Target: RNA polymerase sigma-70 region 4 domain-containing protein.

Target sequence: MMKELSRTQWENLIDEWILNQRDRALLKRRLLDGIIFEDLAEEFNLSVRQTKRIVAQCTEKLIRHL

Starting minibinder sequence: SEEERLIRELRQVARDAIRVAKEHPDDALEVLLKGVVNLHLNAQFPPGERARVALRQFRKLKPKLEGVIKQAKAETGDNSDEDQ

The predicted pose of the binder on its target:
């Protein structure tokens, strides 16, 4: 059975490779709390498009550094 | 070899991400990320070797996955790439 990362392990992974504080918080809310993009955009005062772009860029960065 | 096994498992994660992209295109990279991370947690590879394998698979997957995401968004009328 595949083992899953804890919330803390995910946070440490994100903190290791995502240096921008806003981007860290945004990604944690998306990946760990499952917040929909519209609510996330409002929370971070961004457009939905920019929110999706940031999440995608950060996700790609984590994949590259695994 | 262990590298060949890891590549096969990464391909399975990629197929799952592509399947998700057809219905939920904005979630697909997150599915890929979670699958790759969980696979690395269960693998006994050095960190450098894991990164190289993941990068090779990511380079192959990214354009395919982006294409599927774009097509799925066009079919639903939700295009998050309008700013590019």
């Amino acid at each position: 059975m595949m083992k899953e990362l804890s919330r803390t392990q995910w946070e440490n992974l994100i903190d290791e490779w995502i240096l921008n504080q806003r981007d860290r918080a945004l990604l944690k809310r998306r990946l760990l709390d499952g917040i929909i993009f519209e609510d996330l955009a409002e929370e971070f005062n961004l457009s939905v498009r920019q929110t999706k772009r940031i999440v995608a860029q950060c996700t790609e960065k984590l994949i590259r550094h695994l | 070899s262990e590298e060949e096994r890891l590549i096969r498992e990464l391909r399975q994660v990629a197929r799952d991400a592509i399947r998700v992209a057809k219905e939920h295109p904005d979630d697909a990279l997150e599915v890929l990320l979670k699958g790759v991370v969980n696979l690395h947690l269960n693998a006994q590879f050095p960190p450098g070797e894991r990164a190289r394998v993941a990068l090779r698979q990511f380079r192959k997957l990214k354009p395919k996955l982006e294409g599927v995401i774009k097509q799925a968004k066009a079919e639903t009328g939700d295009n998050s790439d309008e700013d590019q």

All structures and binding effects described here are model predictions, not laboratory measurements.

## Trial 1

The substitution p.Leu39Met alters a leucine in binder helix 2 that grazes target Met2. The variant is predicted to bind worse and is dropped. It has no reliable pose, and so marginal a contact does not explain the loss.

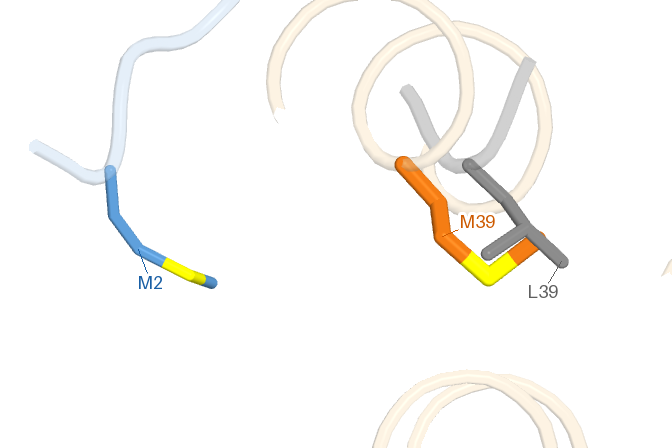
View of p.Leu39Met with target Met2, showing the old side chain in gray, the new in orange and the target residue in blue. Here and below, any dashes link polar atoms that lie close in one sampled model; some don't hold up in repeat predictions, and the text doesn't count them.

## Trial 2

In helix 2, p.Glu30Val replaces a glutamate that lies against target Arg30 and Leu31, forming a salt bridge with the arginine. This is predicted to improve binding, and the variant becomes the incumbent. Valine keeps both neighbours without the bridge. The pose shifts: binder Asp26 leaves target Phe37 and Lys52 for Ile36 and a backbone hydrogen bond to Arg30, while binder Leu33 reaches target Leu31. A compact nonpolar residue may seat the helix better.

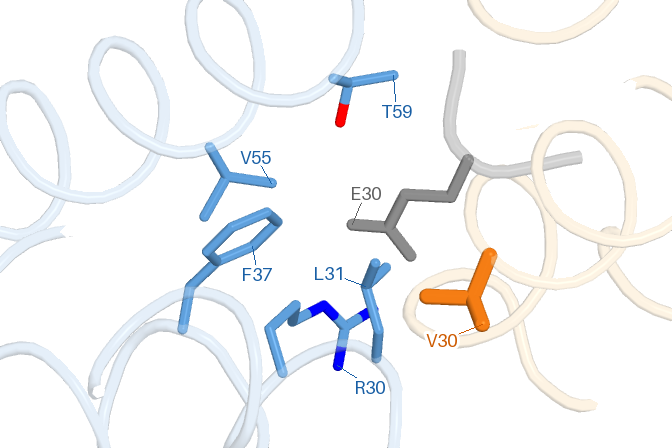
View of p.Glu30Val with target Arg30, Leu31, Phe37, Val55 and Thr59.

## Trial 3

The helix 2 leucine changed by p.Leu29Ile has no persistent target contact in the incumbent. The variant comes out far behind in the prediction, without a dependable pose. Contacts offer no explanation, though isoleucine's branching near the backbone may disturb the helix.

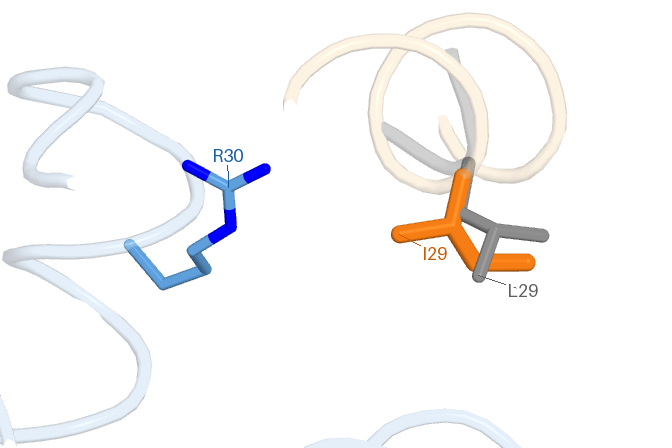
View of p.Leu29Ile with target Arg30.

## Trial 4

In helix 3, p.Arg59Gln removes an arginine that pairs with target Glu60 but lies near the like-charged Arg64. The change is expected to hurt and is not kept. Glutamine only brushes Glu60, suggesting that the salt bridge outweighs the nearby repulsion.

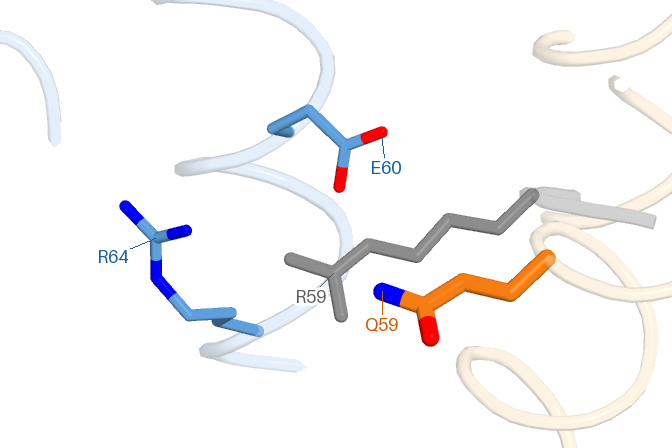
View of p.Arg59Gln with target Glu60 and Arg64.

## Trial 5

With p.Leu41Gln, an amide replaces the helix 2 leucine resting against target Leu5 and Leu66. The variant is predicted to bind much worse. No trustworthy pose emerges, plausibly because a polar group suits those two leucines poorly.

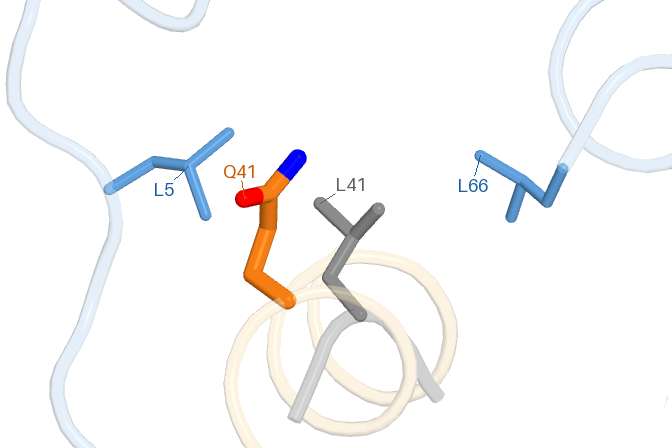
View of p.Leu41Gln with target Leu5 and Leu66.

## Trial 6

In helix 1, p.Glu9Asp shortens a glutamate that just reaches target Met2. This is predicted to impair binding severely, leaving the pose uncertain. The faint contact cannot account for that, although aspartate's lower helix propensity might.

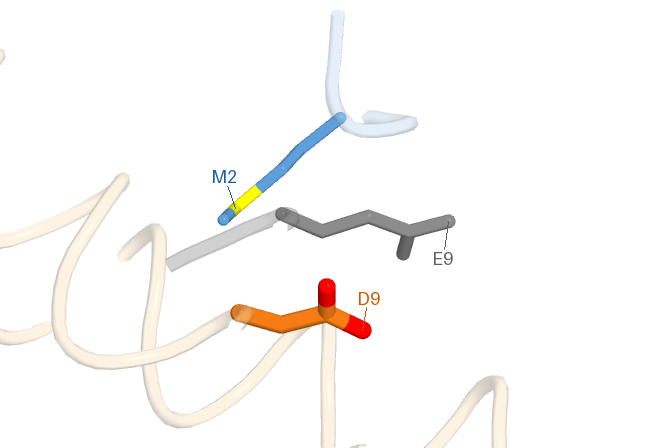
View of p.Glu9Asp with target Met2.

## Trial 7

The substitution p.Leu41Tyr puts an aromatic ring where the binder meets target Leu5 and Leu66. In the prediction, it falls far behind the incumbent. Tyrosine retains only Leu5, the pose moves, and binder Ala51 loses target Arg64 and Leu66. The ring is probably too bulky for this site.

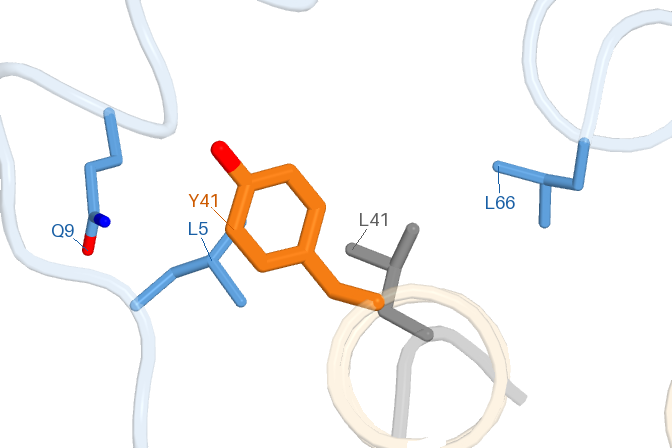
View of p.Leu41Tyr with target Leu5, Gln9 and Leu66.

## Trial 8

In helix 2, p.Lys34Ile replaces a lysine that lies against target Trp10 and hydrogen-bonds to the backbone of target Leu31. It is expected to hurt greatly, and the binder cannot be placed reliably. Isoleucine lacks lysine's reach and side-chain hydrogen-bond donor, either of which may matter.

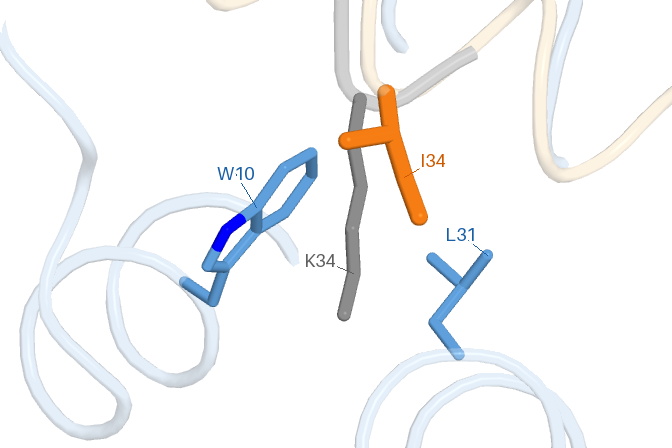
View of p.Lys34Ile with target Trp10 and Leu31.

## Trial 9

Next, p.Val30Phe enlarges the binder side chain touching target Arg30 and Leu31. The variant is predicted to bind far worse. Its pose is unresolved, but crowding is a likely cause, since the smaller nonpolar valine fits here.

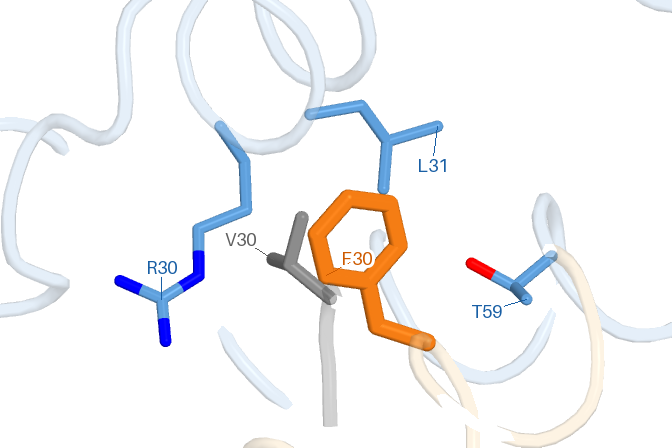
View of p.Val30Phe with target Arg30, Leu31 and Thr59.

## Trial 10

The substitution p.Asn42Ala trims a helix 2 asparagine in contact with target Met2. Binding is predicted to be strongly impaired, with no convincing pose. Alanine may be too short to support the target's N-terminal segment.

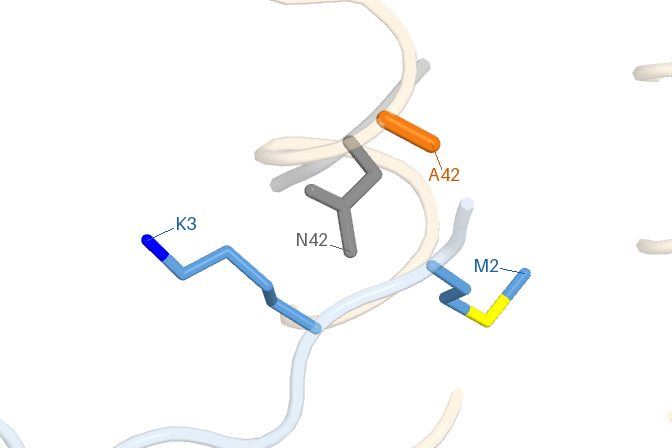
View of p.Asn42Ala with target Met2 and Lys3.

## Trial 11

With p.Arg59Glu, the binder residue that pairs with target Glu60, close to Arg64, reverses its charge. The variant comes out behind in the prediction. Glutamate finds no lasting partner, and binder Leu55 also loses target Glu60. As with glutamine, the missing salt bridge is the likely cost.

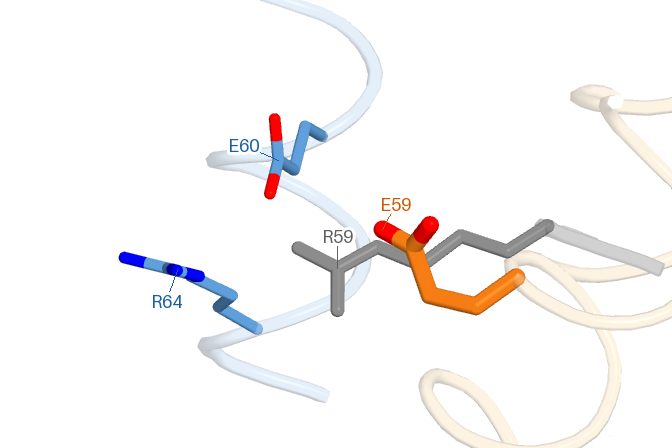
View of p.Arg59Glu with target Glu60 and Arg64.

## Trial 12

In helix 3, p.Phe58His exchanges the ring that sits on target Thr59 and Ile63. This is expected to hurt considerably. The binding arrangement becomes uncertain, perhaps because the smaller, more polar histidine covers Ile63 poorly.

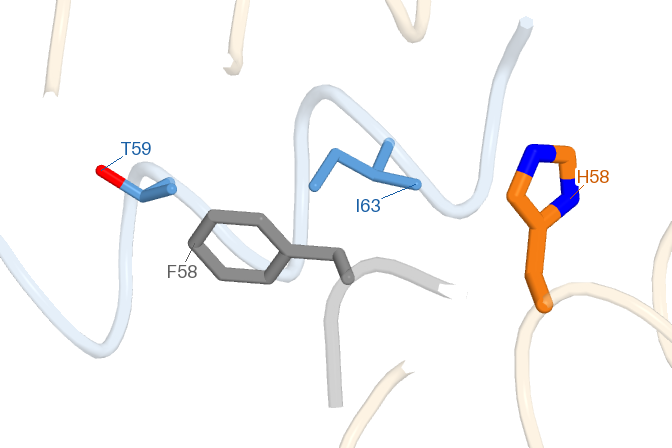
View of p.Phe58His, overlaid on the earlier design's pose, with target Thr59 and Ile63.

## Trial 13

The substitution p.Asn38Thr changes a helix 2 asparagine that touches target Glu4 and hydrogen-bonds to the backbone of target Leu5. The variant is predicted to bind better and takes over as incumbent. Threonine nestles against target Met2 and Leu5, while binder Val30 loses target Arg30. The threonine methyl group may suit these nonpolar neighbours well enough to offset the lost hydrogen bond.

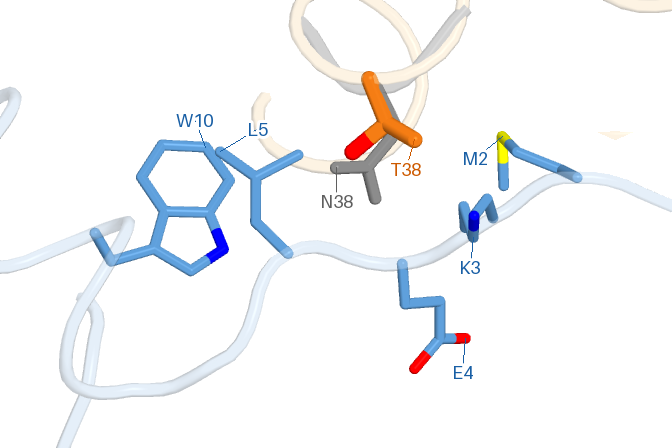
View of p.Asn38Thr with target Met2, Lys3, Glu4, Leu5 and Trp10.

## Trial 14

In helix 2, p.Asp26His replaces an aspartate that contacts target Ile36 and makes a backbone hydrogen bond to target Arg30. The prediction puts the variant far behind, with no well-defined pose. Histidine could keep a backbone bond, so its bulk or the lost negative charge may be responsible.

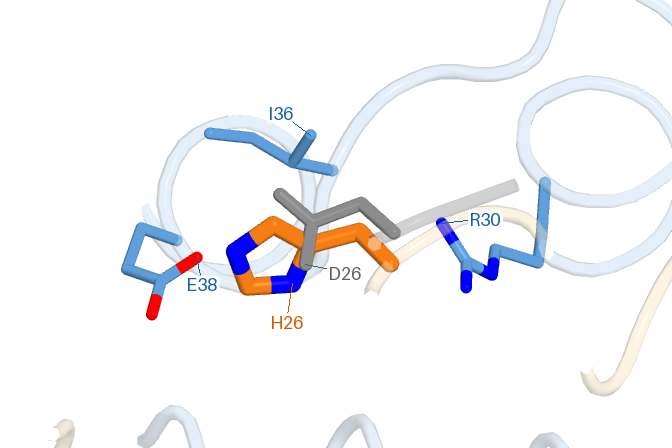
View of p.Asp26His with target Arg30, Ile36 and Glu38.

## Trial 15

With p.Val37Ala, the helix 2 side chain against target Trp10 and Leu66 shrinks. This is predicted to impair binding, so valine stays. Alanine touches both residues and target Leu5, but the pose shifts, separating binder Val30 from target Leu31 and breaking binder Asp26's hydrogen bond to target Arg30. Valine's volume may steady the helix in this incumbent.

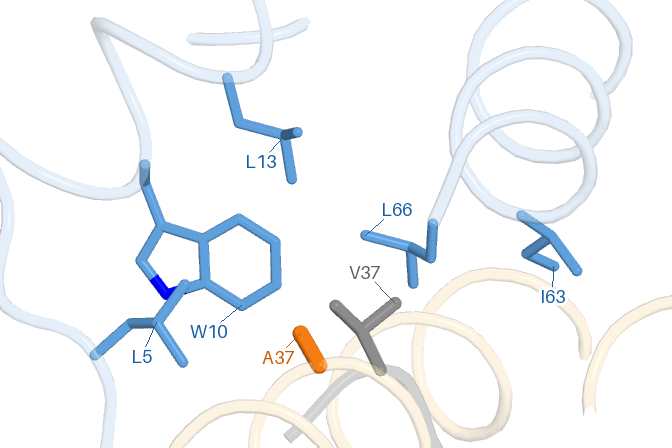
View of p.Val37Ala with target Leu5, Trp10, Leu13, Ile63 and Leu66.

## Trial 16

Here p.Leu41Gln is applied to the incumbent carrying Thr38, where the leucine still contacts target Leu5 and Leu66. The variant is again predicted to bind much worse and lacks a credible pose. Nonpolar packing here appears important in both backgrounds.

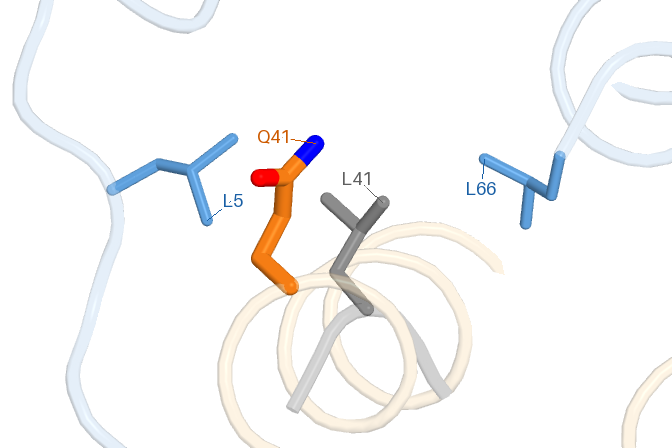
View of p.Leu41Gln with target Leu5 and Leu66.

## Trial 17

In helix 2, p.Leu33Phe enlarges a residue touching target Leu31, Thr59 and Ile63. The variant comes out far ahead in the prediction and becomes the incumbent. Phenylalanine keeps those partners and adds target Trp10 and Leu62. Binder Asp27 also gains a salt bridge to target Arg30, and binder Lys34 settles against target Leu31. The ring probably fills this hydrophobic site more completely.

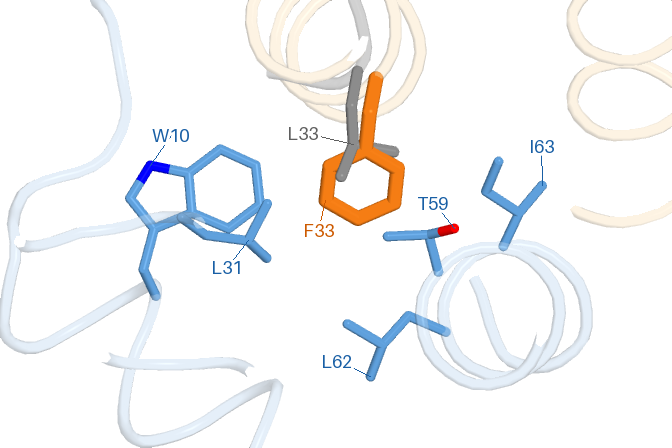
View of p.Leu33Phe with target Trp10, Leu31, Thr59, Leu62 and Ile63.

## Trial 18

Now p.Val37Ala is made alongside binder Phe33, with the valine still against target Trp10 and Leu66. Predicted binding is essentially unchanged, and the incumbent stands. Alanine preserves both contacts. Since Phe33 also reaches target Trp10, it may supply support that previously depended on valine.

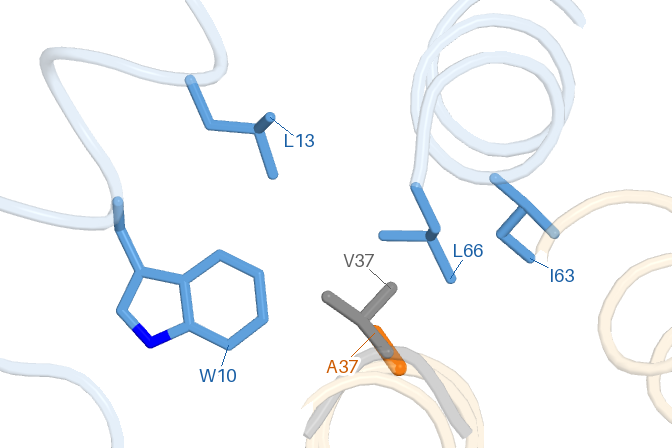
View of p.Val37Ala with target Trp10, Leu13, Ile63 and Leu66.

## What the predictions favor

The best design carries p.Glu30Val, p.Leu33Phe and p.Asn38Thr, and is predicted to bind far better than the starting minibinder.

Final sequence: SEEERLIRELRQVARDAIRVAKEHPDDALVVLFKGVVTLHLNAQFPPGERARVALRQFRKLKPKLEGVIKQAKAETGDNSDEDQ

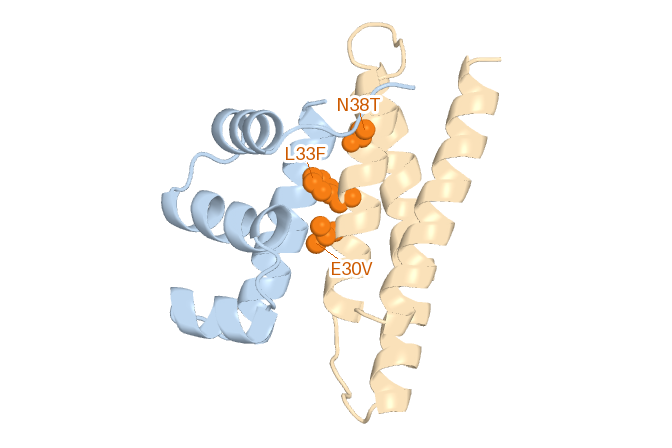
The final complex, with the target in pale blue, the binder in pale orange and the substituted side chains as orange spheres.

The predictions favor a largely nonpolar face on binder helix 2, sized position by position. Phenylalanine at 33 spans target Trp10, Leu31, Thr59, Leu62 and Ile63. Compact valine suits position 30 beside target Leu31, threonine suits 38 beside target Leu5, and leucine at 41 links target Leu5 and Leu66. Position 37 takes valine, with alanine matching it only in the Phe33 background. On helix 3, Phe58 covers target Ile63.

Around this core, the predictions favor keeping binder Asp26 near target Arg30, Lys34 at the backbone of target Leu31, and Arg59 opposite target Glu60. They disfavor aromatic rings at binder positions 30 and 41, more polar residues at 41 and 58, loss of the positive charge at 59, and trimming Asn42 to alanine. Even conservative substitutions at binder Glu9, Leu29 and Leu39 are expected to hurt, so scant target contact does not make a position safe to change.